# Stepwise changes to an antibody Fv against a bacterial DUF1905 protein

The starting design is an antibody Fv whose heavy chain (HC) and light chain (LC) both sit against the target, a bacterial DUF1905 domain-containing protein.

Target: MFEADLVRWPGESAWVFAPVPAEHAPERAGAFGRVPVTATVDGTRWATSVWRDKEAGWLLAVPKRIRAGKDHGDVVRVEVEVDPSRLGT

Starting design: VH: QVQLVQSGPEVKKPGASVKVSCKASGYSFTDYYYSWVRQAPGQGLEWLGWIDPENGETNYAQKFQGRVTMTTDTSTSTASMELRSLRSDDTAVYYCARDDYTNSLKEDGLPSVIFDPWGQGTLVTVSS VL: DIQMTQSPVSLSASVGDRVTITCRASQSEYLFFNWYQQKPGRAPKLLIYYGSKLSTGGPSRFSGRGSETEFSLTISSLQPEDFATYYCQQEFDDRFTFGQGTKLEIK

Predicted starting complex, target first:
Amino acid sequence: MFEADLVRWPGESAWVFAPVPAEHAPERAGAFGRVPVTATVDGTRWATSVWRDKEAGWLLAVPKRIRAGKDHGDVVRVEVEVDPSRLGT
Amino acid sequence: QVQLVQSGPEVKKPGASVKVSCKASGYSFTDYYYSWVRQAPGQGLEWLGWIDPENGETNYAQKFQGRVTMTTDTSTSTASMELRSLRSDDTAVYYCARDDYTNSLKEDGLPSVIFDPWGQGTLVTVSS
Amino acid sequence: DIQMTQSPVSLSASVGDRVTITCRASQSEYLFFNWYQQKPGRAPKLLIYYGSKLSTGGPSRFSGRGSETEFSLTISSLQPEDFATYYCQQEFDDRFTFGQGTKLEIK
């Protein structure tokens, strides 16, 4: 578990991300630079993936329904668990 | 010039198999994944799967599990797709596409996969 | 599997019209849609990527917007060369799905 400051991605898309510290991130990226995980944000759990960005490190996209009105600069509590059942072969 | 060039059209009978090839040029073949997408006459696009040429990893659409095999030959920069147990409704144009992605968000993009470029397509006709 | 609903399926419009095509997914873990243009007898071509970025050489009259499960493509002033079929595309679990397509025809 860790706290993260939400970051709204600039541009037209309106995506919001939680940075994932290396100690809470997968050791190695999977296909397309990402790893399937089960994420929990402020107690809400869902299936998603984390992405390895070259400059920003590991990122978790946080859907509008999950962040419950939180936005850029707001703090969320995060858990990330690799989902081995969704790894490729 | 970055491009994908596919093998020529095929005519097959039901129950047979077909193998379509896709040769890459103008870039490092193993730096990208390759997807196969088909389009039946008058219909939309349907994704079949991808392959990573670096390690041979594949991911197939559920509909095609058990019927499709994707391979690569790095010495010829060629991706191939074999579809087995053909039926008349497998008649389609089969496209290969390069799966391009970025692991950098420094321009307002997200880490997502795009298909660029596409091969010219290979018509596969399955008829009795 | 992800369900993709693209609307309209077909659209008749005149040169100079403003056109909007919408794509909705039943769910999305990645929040990404891309858009492709396909002219008859030709392979699809990337038009909009990462929801809103215009492909290199793409005309500025094309724009994309949206987030999470609903995305749209807008053509601000239709040109004769824009009459084509448009597909949205998204991904889930490293698998890809296309919308069923929108055929844009000259009125």

Numbering is sequential along each chain. Binder residues are marked HC or LC, and unmarked residues belong to the target. All structures are model-generated, and their binding effects are predicted rather than measured.

HC Y33, HC W50, HC Y101 and LC F96 gather around the target's F32. HC L105 rests on W9 and L59, while LC E91 and LC D94 form salt bridges with R34. Each step modifies the incumbent, the best design so far.

## Step 1

Q: Does changing D to Y at HC position 108 render the binder less effective?

A: No; it is predicted to be about equally effective. The aspartate only grazes P10 and G11, and the tyrosine finds no lasting partner. The incumbent stays.

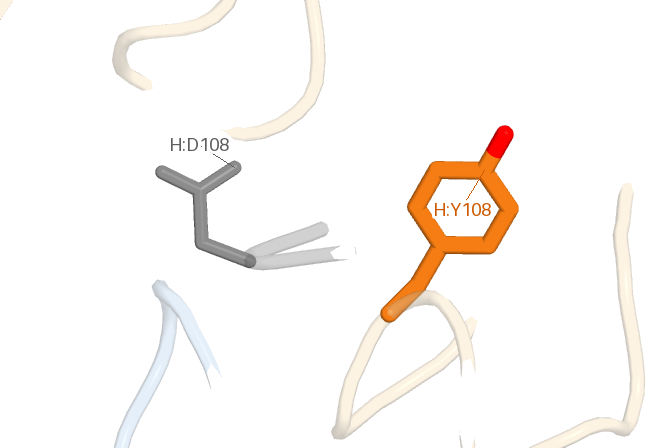
D to Y at HC 108, with the old binder overlaid on the new pose, the old side chain gray, the new orange, and no target residue (otherwise blue) near enough to draw. The close-ups each come from a single predicted structure, whose polar contacts are dashed; the text follows the consensus of the predictions, so the two can differ.

## Step 2

Q: Are W to L at HC position 50 and F to V at LC position 96 likely to make the binder stickier?

A: No, it is predicted to be less sticky, so neither is kept. Both original rings touch F32, and HC W50 also meets A31. Smaller side chains may cover this patch poorly, but the variant cannot be placed reliably.

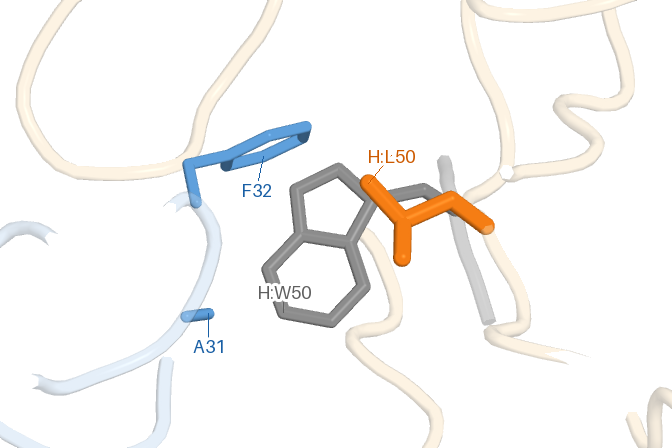
W to L at HC 50, with target A31 and F32.

## Step 3

Q: With S to F at LC position 52, is binding tightened or loosened?

A: Seemingly neither, in the model. Serine touches E12, and phenylalanine reaches S13 too, but these polar residues probably offer a hydrophobic ring little. Serine stays.

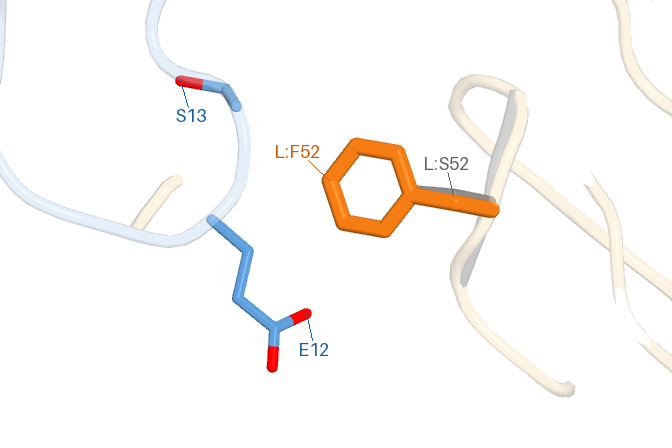
S to F at LC 52, with target E12 and S13 and the old binder overlaid on the new pose.

## Step 4

Q: Do L to F at HC position 105 and D to I at HC position 108 render the binder less effective?

A: No; it is computed to be about as effective, and the incumbent stands. Phenylalanine keeps W9 and the backbone hydrogen bond to D53, trading packing against L59 for packing against D53. Isoleucine engages nothing consistently.

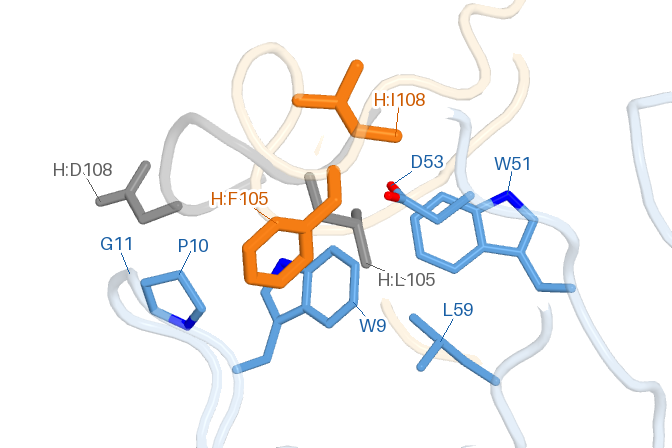
L to F at HC 105 and D to I at HC 108, with target W9, P10, G11, W51, D53 and L59.

## Step 5

Q: Are W to Y at HC position 50 and L to N at HC position 105 likely to make the binder stickier?

A: No, the prediction is less sticky, and both are dropped. No dependable pose emerges. A smaller ring beside F32 or a polar amide beside hydrophobic W9 and L59 could each be responsible.

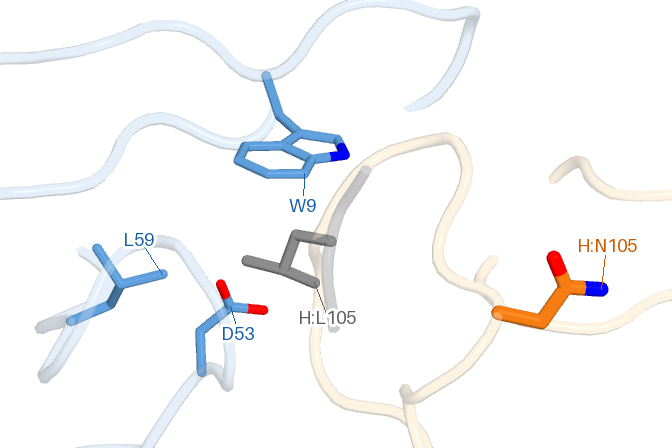
L to N at HC 105, overlaid on the earlier design's pose, with target W9, D53 and L59.

## Step 6

Q: With L to I at LC position 31, is binding tightened or loosened?

A: Neither, by the look of the prediction. Leucine brushes W15, and the chemically similar isoleucine brushes W15 and R34. The incumbent remains.

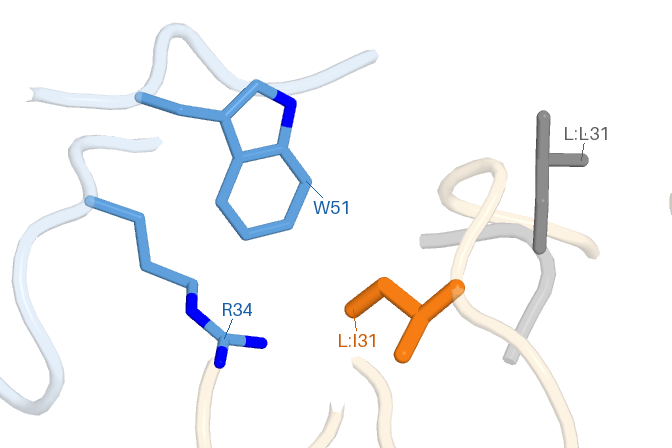
L to I at LC 31, with target R34 and W51 and the old binder overlaid on the new pose.

## Step 7

Q: Does D to Y at LC position 94 render the binder less effective?

A: No, it is predicted to be more effective, and becomes the incumbent. In this third LC binding loop, aspartate touches F32 and pairs with R34. Tyrosine instead lies across G30, A31, R34, P36 and L87 and hydrogen-bonds to the R34 backbone. That broader fit plausibly outweighs the lost salt bridge.

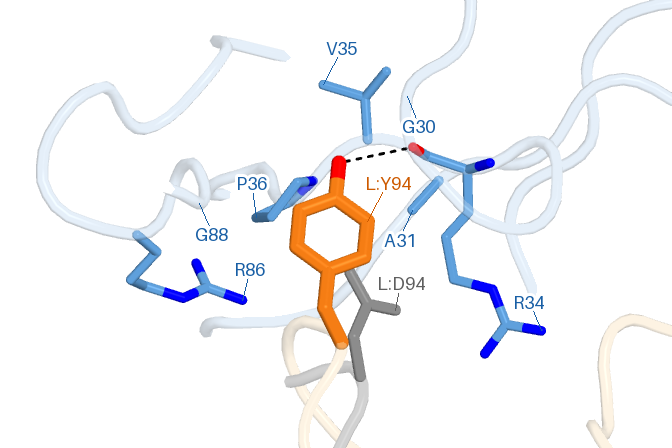
D to Y at LC 94, with target G30, A31, R34, V35, P36, R86 and G88.

## Step 8

Q: Are T to H at HC position 58 and D to Y at HC position 108 likely to make the binder stickier?

A: No, expected stickiness is about unchanged, and neither is kept. Histidine turns a glancing touch on T89 into packing and a backbone hydrogen bond, perhaps worth little at the target's chain end. Tyrosine again settles on nothing.

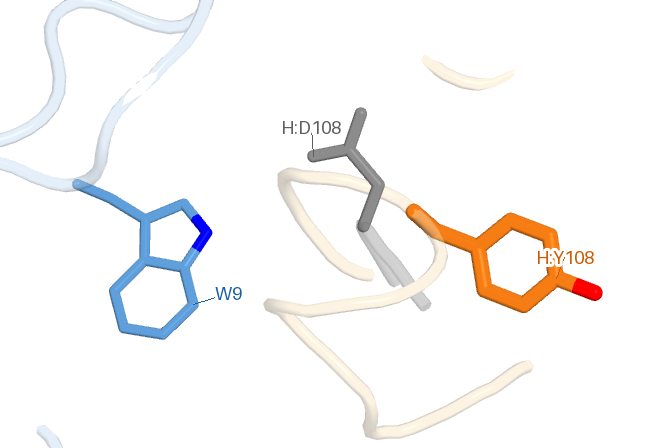
D to Y at HC 108, with target W9.

## Step 9

Q: With E to L at LC position 29, is binding tightened or loosened?

A: Greatly loosened, according to the model. The incumbent's glutamate, in the first LC binding loop, rests against W46 and forms a salt bridge with the target's R65. Leucine cannot pair with that charge, a likely cause, although its pose is uncertain. Glutamate stays.

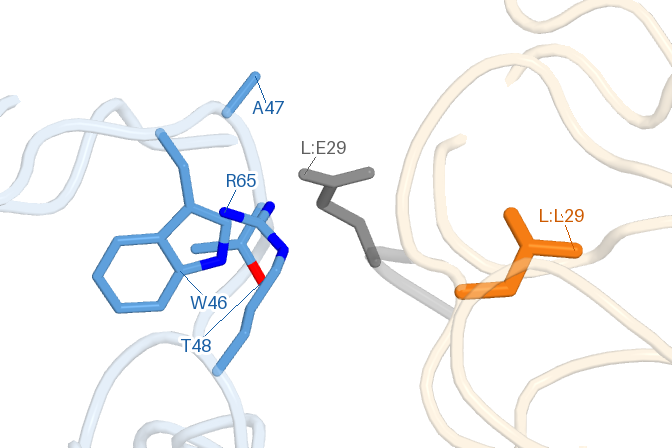
E to L at LC 29, with target W46, A47, T48 and R65.

## Step 10

Q: Does E to W at LC position 91 render the binder less effective?

A: Yes, it is predicted to be less effective, and is dropped. The salt bridge with R34 gives way to packing, and hydrogen bonds from LC S28 to R65 and LC E68 to K64 disappear. The bulky ring may be nudging the light chain out of position.

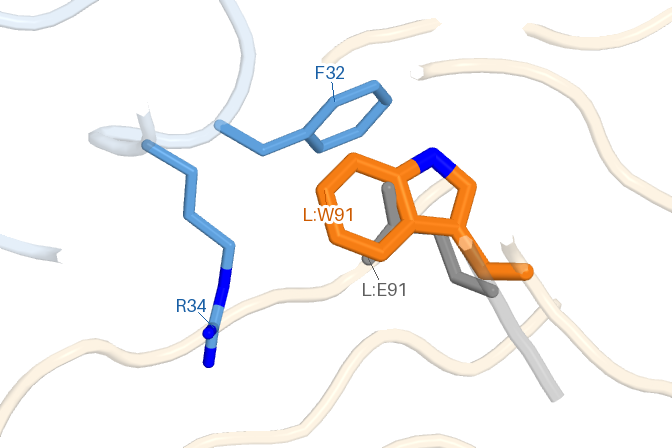
E to W at LC 91, with target F32 and R34.

## Step 11

Q: Is S to P at LC position 52 likely to make the binder stickier?

A: No, modelled stickiness is about the same, so the incumbent holds. Proline gives up serine's packing and hydrogen bond with E12, suggesting that these contribute little.

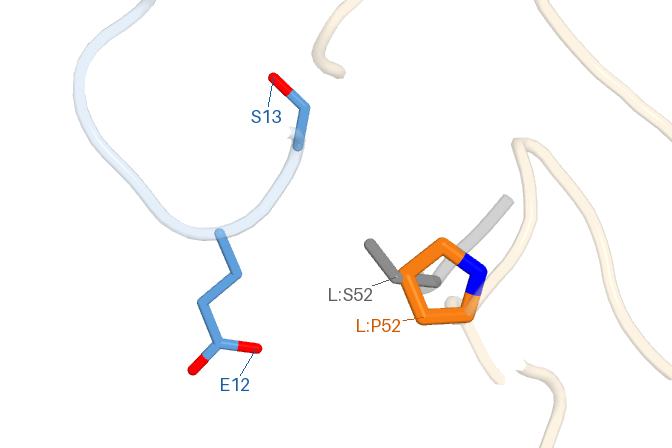
S to P at LC 52, with target E12 and S13.

## Step 12

Q: With L to P at HC position 105 and Y to W at LC position 94, is binding tightened or loosened?

A: Sharply loosened, in the prediction, and both are discarded. The variant has no trustworthy placement. Proline might distort the loop where leucine meets W9, F17, D53 and L59, or tryptophan might not fit tyrosine's site. This step cannot separate the two.

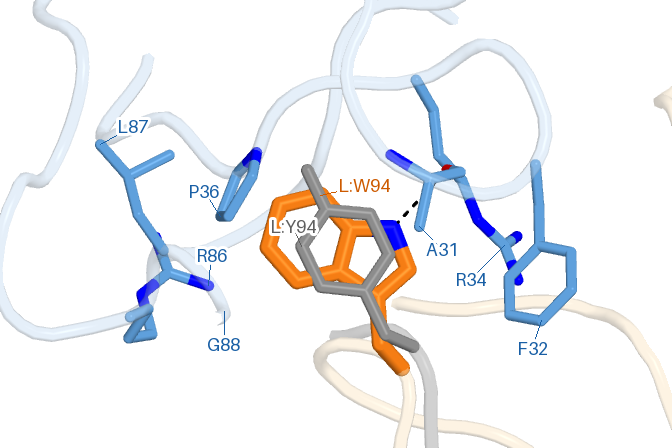
Y to W at LC 94, with target A31, F32, R34, P36, R86, L87 and G88.

## Step 13

Q: Does Y to A at LC position 94 render the binder less effective?

A: Yes, less effective as computed. Alanine touches only F32, surrendering tyrosine's broad packing and its hydrogen bond to the R34 backbone. This suggests that step 7 owes its gain to more than removing a charge. Tyrosine stays.

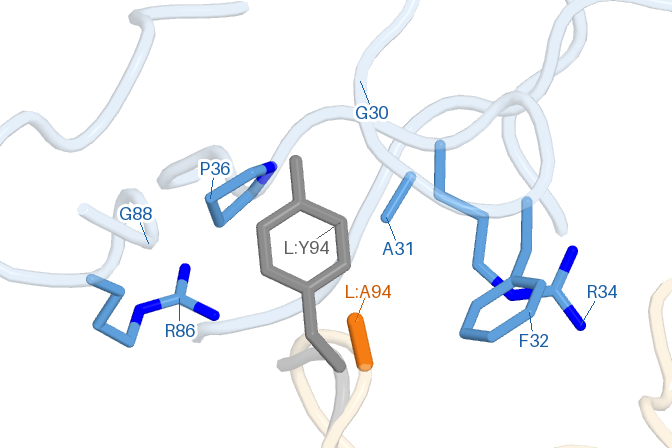
Y to A at LC 94, with target G30, A31, F32, R34, P36, R86 and G88.

## Step 14

Q: Are D to G at HC position 108 and E to T at LC position 91 likely to make the binder stickier?

A: Yes, it is predicted to be stickier, and both enter the incumbent. LC T91 replaces the salt bridge to R34 with a backbone hydrogen bond, while HC G108 loses only a faint touch on W9. Elsewhere, HC E57 and HC T58 gain contacts with G88 and T89. A compact residue near R34 or a more flexible HC loop could help, but neither change is tested alone.

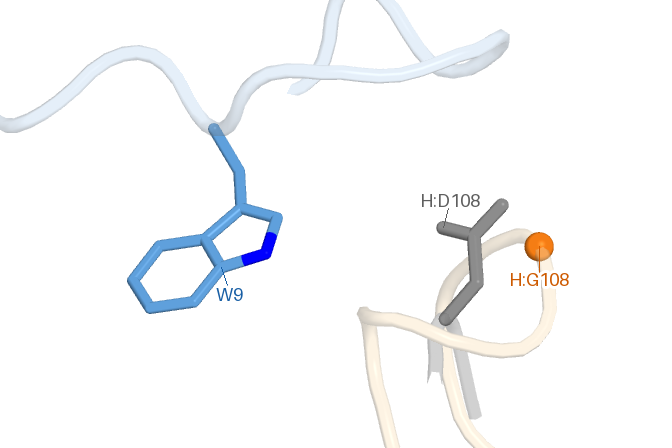
D to G at HC 108, with target W9.

## Step 15

Q: With D to E at HC position 99, is binding tightened or loosened?

A: Loosened, by the look of the model, so aspartate stays. Both acids lie against F32, though HC L110 loses W51 in the variant. The longer side chain may disturb the third HC binding loop, which holds both positions.

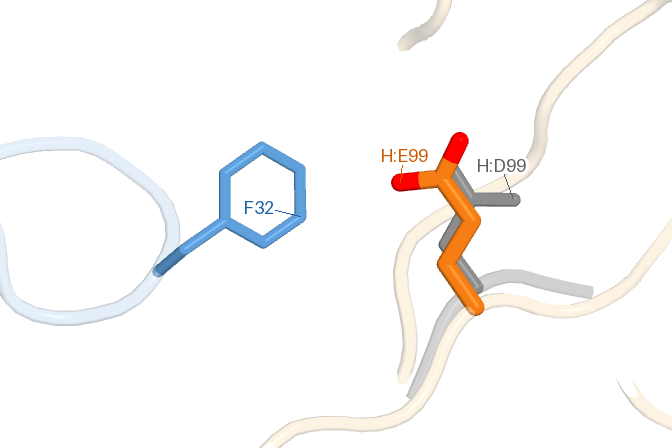
D to E at HC 99, with target F32.

## Step 16

Q: Does P to G at HC position 111 render the binder less effective?

A: No, the prediction is more effective, making this the incumbent. Proline's packing against W51 gives way to a backbone hydrogen bond with R34, while hydrogen bonds to the F32 and G33 backbones are lost elsewhere. Glycine's flexibility probably lets the loop approach the arginine.

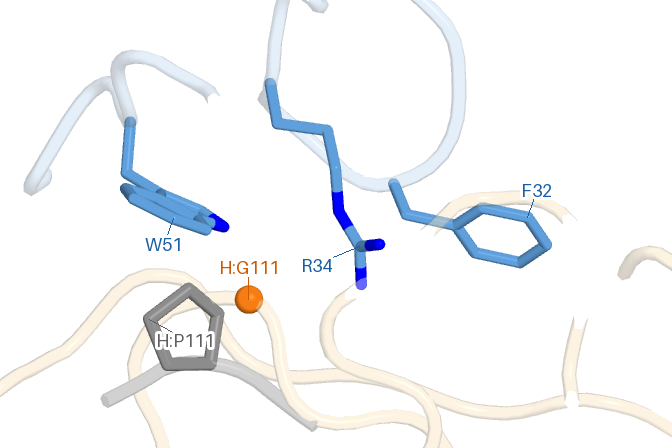
P to G at HC 111, with target F32, R34 and W51.

## Step 17

Q: Is L to S at LC position 31 likely to make the binder stickier?

A: No, it is expected to be less sticky, and leucine stays. Both residues merely skim W15, so the contacts do not explain this. Since isoleucine is tolerated, hydrophobic bulk may support the loop itself.

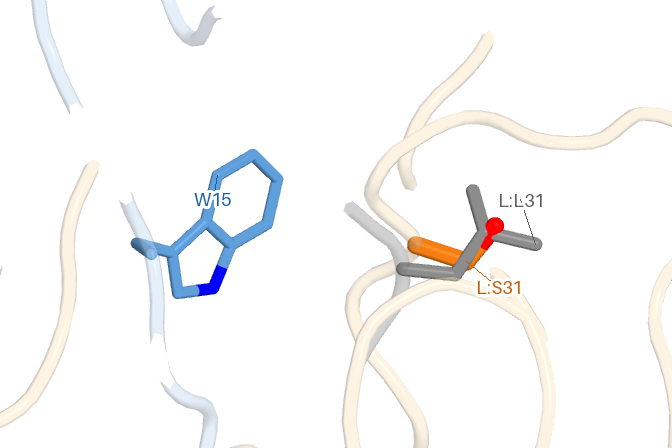
L to S at LC 31, with target W15.

## Step 18

Q: With F to L at LC position 92, is binding tightened or loosened?

A: Loosened, as modelled, so the incumbent stands. Both residues meet W51 and make a backbone hydrogen bond to R34, though LC S28 loses its packing against R65. A flat aromatic ring may suit W51 better than a branched chain.

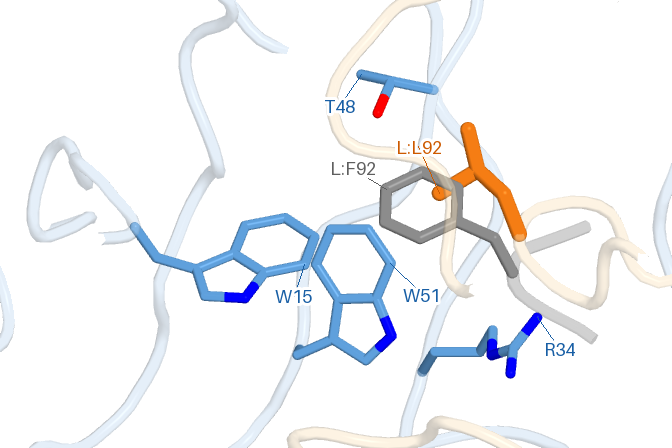
F to L at LC 92, with target W15, R34, T48 and W51.

## What this target wants

The best design is the incumbent from step 16: VH: QVQLVQSGPEVKKPGASVKVSCKASGYSFTDYYYSWVRQAPGQGLEWLGWIDPENGETNYAQKFQGRVTMTTDTSTSTASMELRSLRSDDTAVYYCARDDYTNSLKEGGLGSVIFDPWGQGTLVTVSS VL: DIQMTQSPVSLSASVGDRVTITCRASQSEYLFFNWYQQKPGRAPKLLIYYGSKLSTGGPSRFSGRGSETEFSLTISSLQPEDFATYYCQQTFDYRFTFGQGTKLEIK

It carries D to Y at LC position 94, E to T at LC position 91, D to G at HC position 108 and P to G at HC position 111. It is predicted to bind far better than the start, with moderate confidence in the modelled interface.

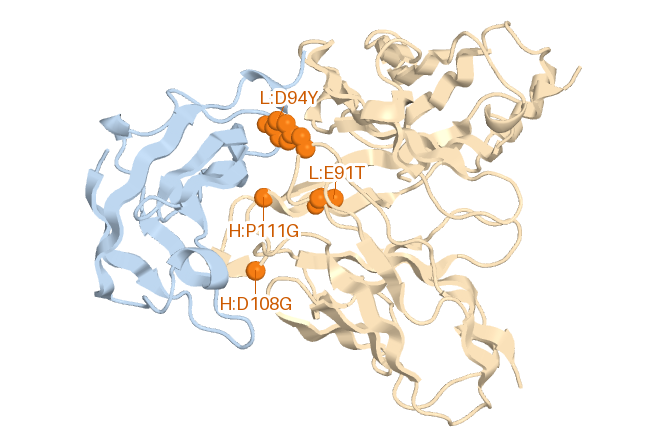
The final complex, with the target pale blue, the binder pale orange and side chains that differ from the start as orange spheres.

The predictions favor aromatic cover for the target's F32, supplied by HC Y33, HC W50, HC Y101 and LC F96, with the shorter acid at HC 99. Around R34 they favor backbone hydrogen bonds and packing, from tyrosine at LC 94, glycine at HC 111 and threonine at LC 91, the last tested only alongside glycine at HC 108. They also favor phenylalanine at LC 92 against W51, glutamate at LC 29 facing the target's R65, and a hydrophobic residue at LC 31. Leucines at HC 105 and HC 110 together cover W9, F17 and L59.

In these models, extra bulk at LC 52 or HC 108 brings no evident gain. The predictions argue against tryptophan at LC 91, shrinking LC 92 or LC 94, and removing the rings at HC 50 and LC 96 together. The largest predicted losses come from replacing the acid at LC 29 with leucine and from combining proline at HC 105 with tryptophan at LC 94.